Nanobody variants against a RelE/ParE family toxin

The target was a type II toxin-antitoxin system RelE/ParE family toxin from Actinomycetes.

Target sequence: MTYEIVWSDGAIDHLAALNERHPEAAALITAGVYDLAANPRPANASRLGGSDVYRLLLGYYRVLYEVQDKTVTVDVLSVGRSDRAR

Starting nanobody, numbered sequentially rather than by an antibody scheme: EVQLVESGGGLVKPGGSLRLSCAASGFTLSDYDMAWFRQAPGKEREFVSAIGTIGLTIYARSVKGRFTISRDNAKNSLYLQMNSLRAEDTAVYYCAAAEEKAGQLEVGDFDYWGQGTLVTVSS

This is the structural model for those sequences.
Amino acid sequence: MTYEIVWSDGAIDHLAALNERHPEAAALITAGVYDLAANPRPANASRLGGSDVYRLLLGYYRVLYEVQDKTVTVDVLSVGRSDRAR
Amino acid sequence: EVQLVESGGGLVKPGGSLRLSCAASGFTLSDYDMAWFRQAPGKEREFVSAIGTIGLTIYARSVKGRFTISRDNAKNSLYLQMNSLRAEDTAVYYCAAAEEKAGQLEVGDFDYWGQGTLVTVSS
């Protein structure tokens, strides 16, 4: 079963800005996000506060995403540094 | 001195609505991760909703679609609009604030707490 990856406009903008300055980091993040299609709950992700929102850790970066099991969809909400607030 | 003061609680019938307010003083609310928690009698305090410094909102599964968190930077206040209230929403509701390390949205991740406001949903 493969989840569809859907990017919010905010997450796209953050990734695009990152790609201009650090294309290797943007590539790492993109690869990690698309791995969620096969496994939306990997070991380097943790669930937030009893919600459907998860935080994926990728080195100095993190991705916030929501898993929608009924529609088999991962909604990518935010991309940023792992040492920053949500 | 940092203070969070909740208000807006009360008695409401099932299906009704309430709006909770949390006034912050001693700090700029938009610089912190802000959250609502609730505690029903005999139960542990549980996460309800959060809003991050950049505006991303997160909701516990039990309230998503019914509750809306927001903030008003001019009034330095946090809000929780609660619609379609159910008996199981009866609890004391707490406003909480965390520095940028609000981790997993657990009680222990939050540094400042209000005293709470009681919401009773009863037929």

All structures and effects on binding described here were predicted by a model, and none was measured in a laboratory.

Trial 1 combined Y59L in the binder's CDR2 with G103R in CDR3. Y59 had grazed target S51, and G103 had made a backbone hydrogen bond to target R86. Computed binding stayed about level, so the starting design remained the running best. L59 still grazed S51, while R103 lost the hydrogen bond and only brushed target L48, R55 and A85. Those light contacts may have offset the loss.

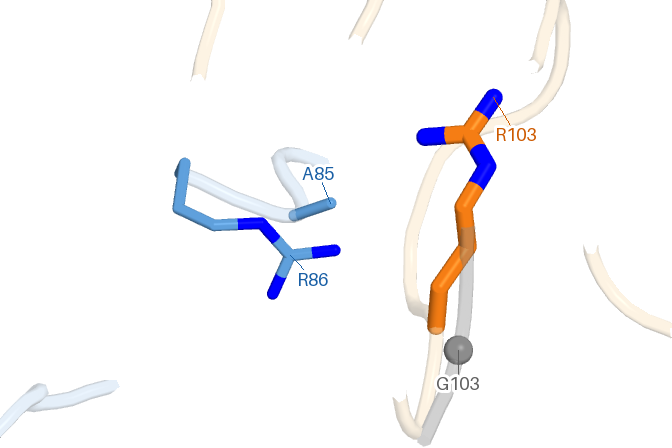
Binder mutation G103R is shown with target A85 and R86, the old side chain in gray, the new one in orange and target residues in blue. Throughout, dashed lines are the polar contacts of just the one model drawn; the description keeps to bonds found in a majority of the models.

Trial 2 paired G103P with L105F in CDR3. Alongside the glycine's bond to target R86, binder L105 had rested against target L48 and R86. The variant was far inferior by the score and was dropped. It could not be placed on the target with confidence. Proline restricts the backbone and phenylalanine needs more room than leucine, so either might have disturbed the loop.

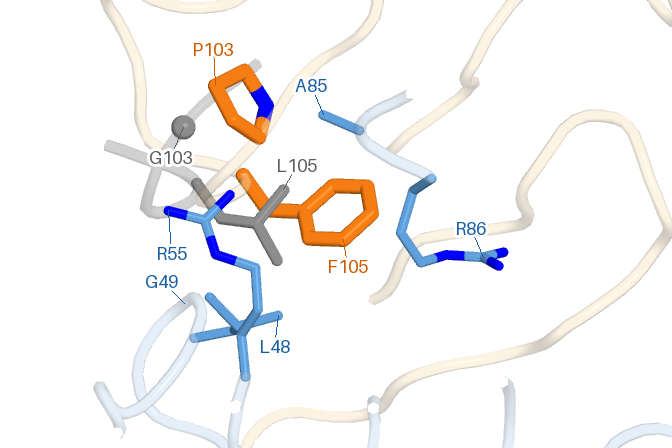
Binder mutations L105F and G103P are shown with target L48, G49, R55, A85 and R86.

In trial 3, D33K reversed the charge of a CDR1 residue that had formed a salt bridge with target R86. Computed binding went down, and the aspartate stayed. No reliable pose emerged, but the likely cause was that lysine replaced an attraction to the arginine with a repulsion.

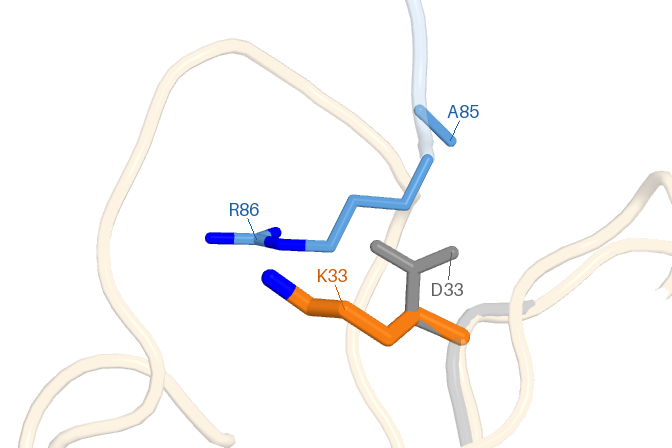
Binder mutation D33K, laid onto the earlier design's pose, is shown with target A85 and R86.

Trial 4 made G52Y in CDR2, where the glycine had only skimmed target R86. This design was inferior by the score and was set aside. Its placement on the target was uncertain, though a large, rigid ring may have been hard to fit where there had been no side chain.

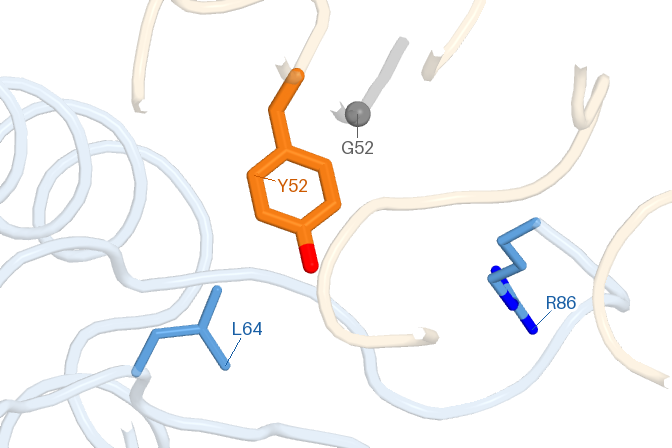
Binder mutation G52Y is shown with target L64 and R86.

Trial 5 changed the same glycine near target R86 with G52L. Computed binding went up, and the variant became the running best. L52 made only slight contact with L64, on a target strand, so the contacts explained little. Leucine may have added some nonpolar surface in a space that suited it better than it suited tyrosine.

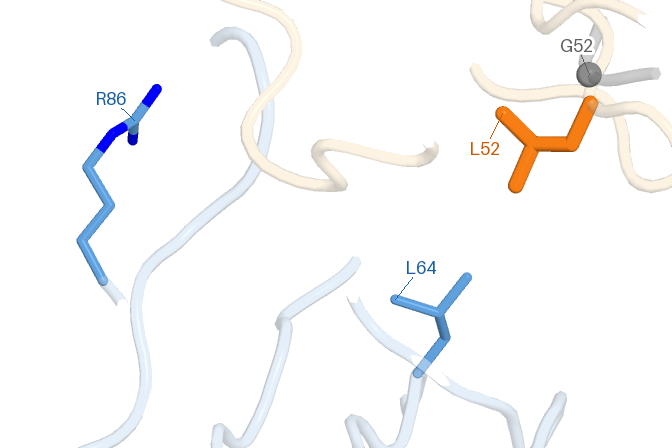
Binder mutation G52L is shown with target L64 and R86.

Trial 6 introduced K101E and D109S in CDR3. K101 had lightly touched target S82 and D83, and D109 had shared a backbone hydrogen bond with target R84. The pair was superior by the score, and both were carried forward. E101 formed salt bridges with target R55 and R62 and lay against R62. S109 had no lasting contact, and binder L56 picked up packing against target L64. Offering an acid to these strand arginines in place of a positive charge was the likely benefit, although neither mutation was tested alone.

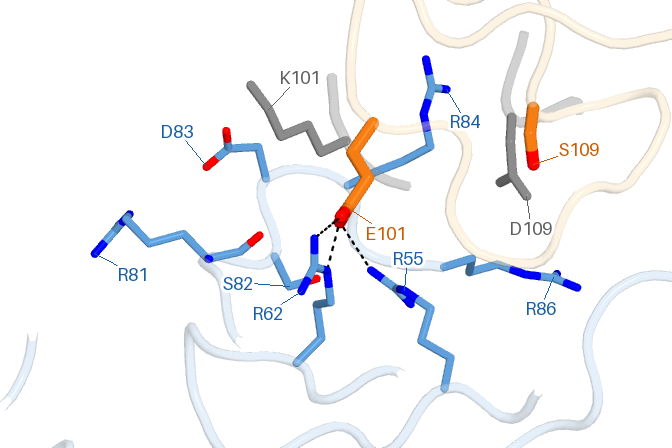
Binder mutations K101E and D109S are shown with target residues including R55, R62, S82, D83 and R84.

Trial 7 joined I54D in CDR2 to A102P in CDR3. I54 had brushed target R62 and S78, while A102 had no regular partner. The score was essentially unchanged, and neither mutation was kept. D54 grazed S78, and P102 made no steady contact. Elsewhere, binder D31 gained a backbone hydrogen bond to target R86 and binder D33 a salt bridge with target R84, while binder Q104 lost its hydrogen bond to target S46. These changes may have roughly cancelled.

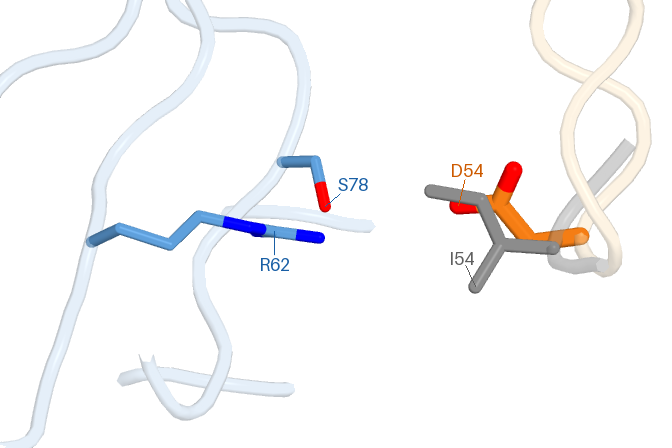
Binder mutation I54D is shown with target R62 and S78.

In trial 8, I54M replaced the same isoleucine beside target R62 and S78, and G108W replaced a CDR3 glycine that had no stable contact. Computed binding hardly moved, leaving the running best in place. M54 settled against target H14 and W108 skimmed target R84 and R86, but binder Q104 again lost its bond to target S46. The added bulk apparently brought no net benefit.

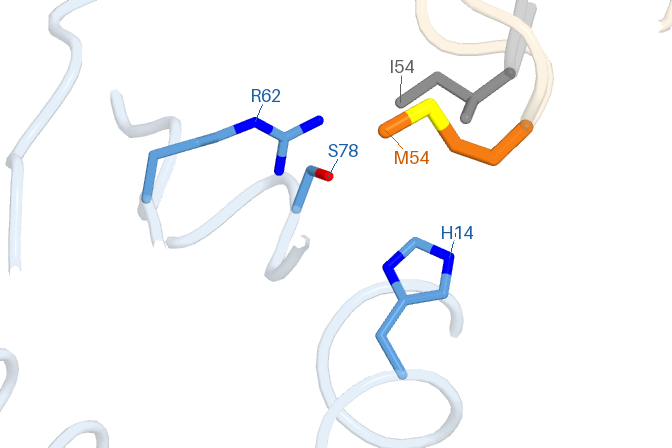
Binder mutation I54M is shown with target H14, R62 and S78.

Trial 9 tested E101Y with L105F. Binder E101 had held the salt bridges to target R55 and R62, and L105 had leaned on target L48. Computed binding went down sharply, and the pair was discarded. Y101 hydrogen-bonded to R55 and packed against target S82 and R84, while F105 still met L48. Binder K64 gained a salt bridge with target D52, and binder Q104 lost its bond to target S46. Removing the negative charge was a plausible cause, but L105F had now appeared in two large losses and could have shared the blame.

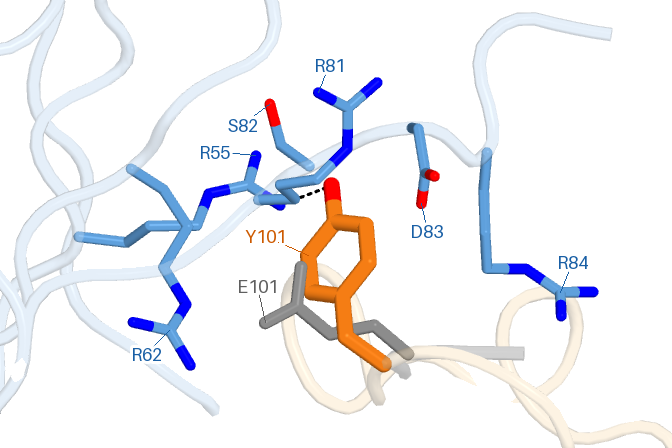
Binder mutation E101Y is shown with target residues including R55, R62, S82 and R84.

Trial 10 made the single mutation Q104K, at the CDR3 glutamine that hydrogen-bonded to target S46. The two designs were about equal by the score, so glutamine stayed. K104 packed against S46 without the hydrogen bond, suggesting that this bond was dispensable.

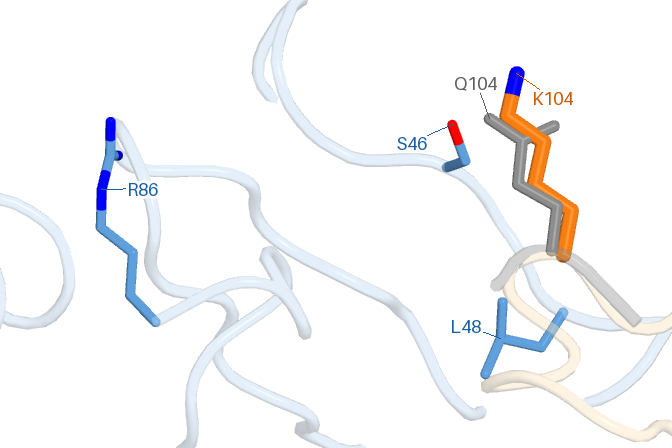
Binder mutation Q104K is shown with target S46, L48 and R86.

In trial 11, D111Q removed the charge from a CDR3 residue with no consistent target contact. Computed binding held about steady, and the mutation was not adopted. Q111 found no partner either, so the position seemed to matter little in this design.

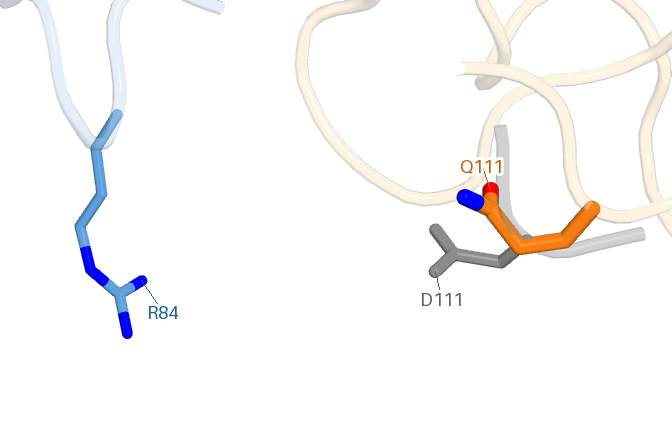
Binder mutation D111Q is shown with target R84.

Trial 12 combined G103A and Q104S. In the running best, G103 only grazed target L48 and R55, while Q104 held its hydrogen bond to target S46. The variant proved superior by the score and became the running best. A103 packed against target R86 and made a backbone-to-backbone hydrogen bond with it, whereas S104 merely brushed target L48 and R86. Alanine may have steadied the loop against the target's C-terminal residue, or the smaller serine may have let it settle there. The trial did not separate these effects.

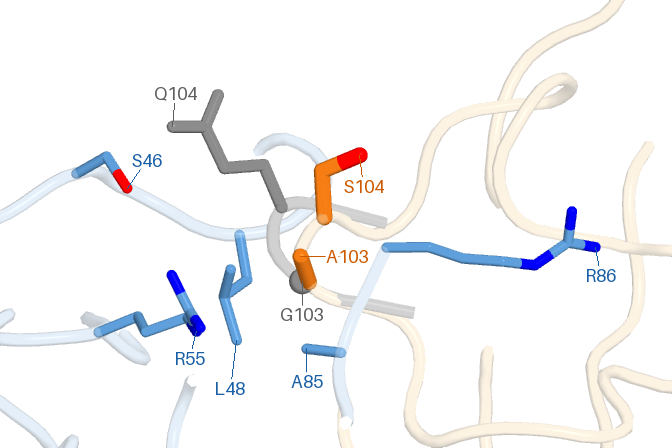
Binder mutations Q104S and G103A are shown with target S46, L48, R55, A85 and R86.

Trial 13 applied A103P to the alanine that now packed against and bonded to target R86. Computed binding went down, so alanine was retained. P103 kept the packing but lost the backbone hydrogen bond. Proline lacks an amide hydrogen and constrains the chain, so the result suggested that the backbone pairing mattered.

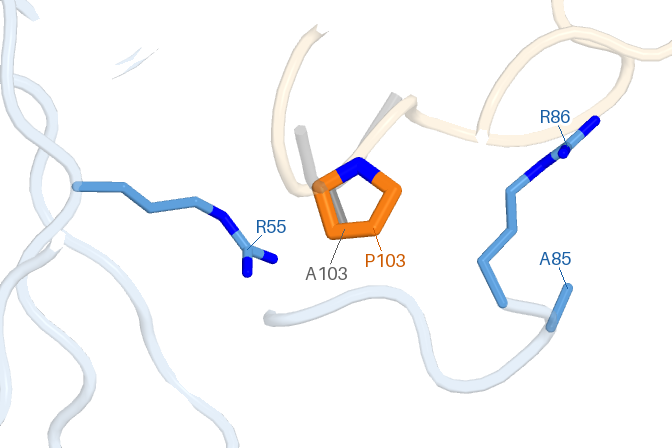
Binder mutation A103P is shown with target R55, A85 and R86.

Trial 14 brought together E101D and V107S. By this stage binder E101 had a salt bridge with target R62, packing against A85 and a backbone-to-backbone hydrogen bond with R86. Binder V107 had no persistent contact. By the score the result was far inferior, and it was not kept. D101 preserved the salt bridge but lost the other interactions, S107 had no steady partner, and binder A103 gained a backbone hydrogen bond to target R55. The shorter aspartate may have been unable to reach R62 while the backbone stayed beside R86, though an effect of V107S on the loop could not be excluded.

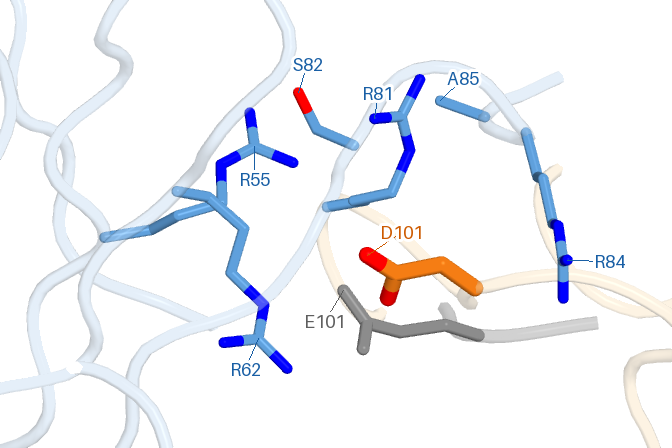
Binder mutation E101D is shown with target residues including R55, R62 and A85.

Trial 15 placed aromatic rings in CDR3 with E101F and A103Y. Both old residues had paired with the backbone of target R86, and E101 had also engaged target R62 and A85. Computed binding went down steeply, and the running best stood. The binder shifted on the target: F101 scarcely reached target R81, Y103 lay against target S82, D83 and R84, and binder I54 met target H14. The new packing probably could not replace the lost salt bridge and backbone bonds.

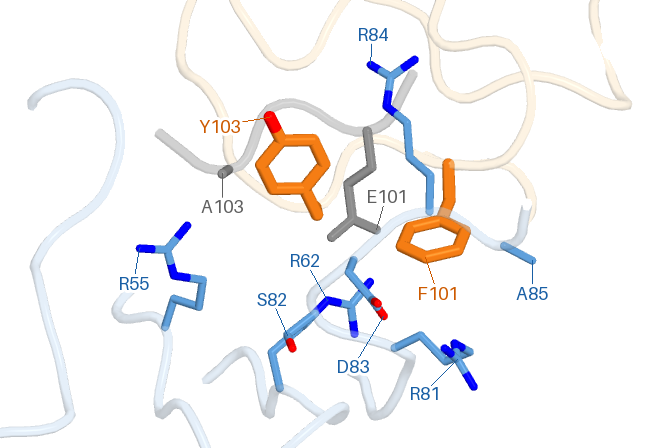
Binder mutations A103Y and E101F are shown with target residues including R62, R81, S82, D83 and R84.

Trial 16 paired A98S with A103L. Binder A98 had no steady contact, while A103 had its packing and backbone bond with target R86. The variant was inferior by the score and was left behind. S98 likewise had no partner, and L103 exchanged R86 for a backbone hydrogen bond to target R55 and packing against R55 and A85. Losing the hold on R86 was the likely cost, although A98S was not tested separately.

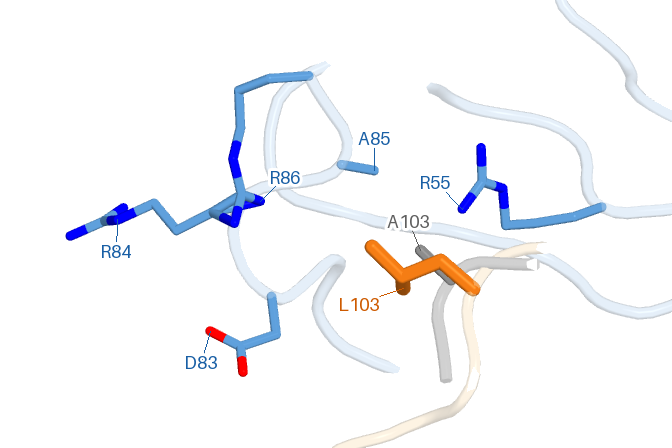
Binder mutation A103L is shown with target R55, D83, R84, A85 and R86.

The best design overall came from trial 12 and carried G52L, K101E, G103A, Q104S and D109S. It was far superior to the start by the score, and its interface was predicted with moderate confidence.

Final sequence: EVQLVESGGGLVKPGGSLRLSCAASGFTLSDYDMAWFRQAPGKEREFVSAILTIGLTIYARSVKGRFTISRDNAKNSLYLQMNSLRAEDTAVYYCAAAEEEAASLEVGSFDYWGQGTLVTVSS

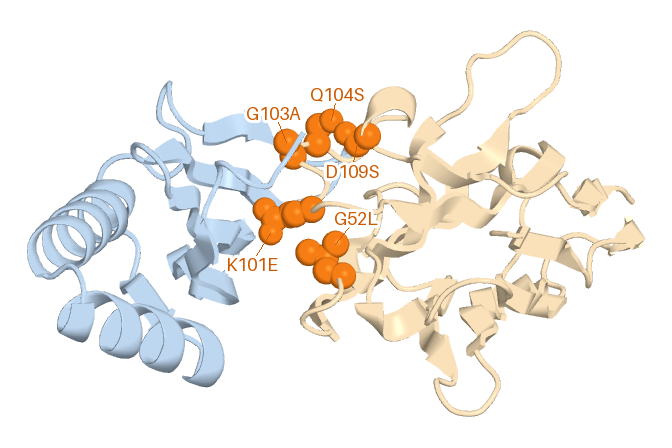
The whole final complex is shown with the target in pale blue, the binder in pale orange and the side chains that differ from the start as orange spheres.

The predictions favored a binder whose CDR3 complemented the target's arginines and paired with the backbone of its C-terminal end. At binder position 101 this meant glutamate, which reached target R62 while contacting A85 and R86. At 103 it meant alanine, small and able to bond to the backbone of R86, accompanied by serine at 104. Leucine was preferred at 52 over glycine or tyrosine, and aspartate at 33 over lysine. Binder L105 rested on target L48, and binder D111 formed a salt bridge with target R86 in the final design, although replacing it earlier had made little difference.

The rest of the modelled interface relied on positions that were never varied. Nonpolar binder residues F47, L56 and I58 lay against target G49, L77 and V53, respectively. The positive framework residues R61 and K64 formed salt bridges with target D52 and E66, and R61 also bonded to the backbone of target G50 despite sitting near the like charge of target R47.

The predictions argued against lysine at binder position 33, tyrosine at 52 and proline at 103. With less certainty, because the mutations came in pairs, they also disfavored a shorter acid or an aromatic ring at 101, leucine or tyrosine in place of A103, and phenylalanine at 105. In general, they favored preserving the salt bridge to target R62 together with the backbone bonds to R86 over adding bulk.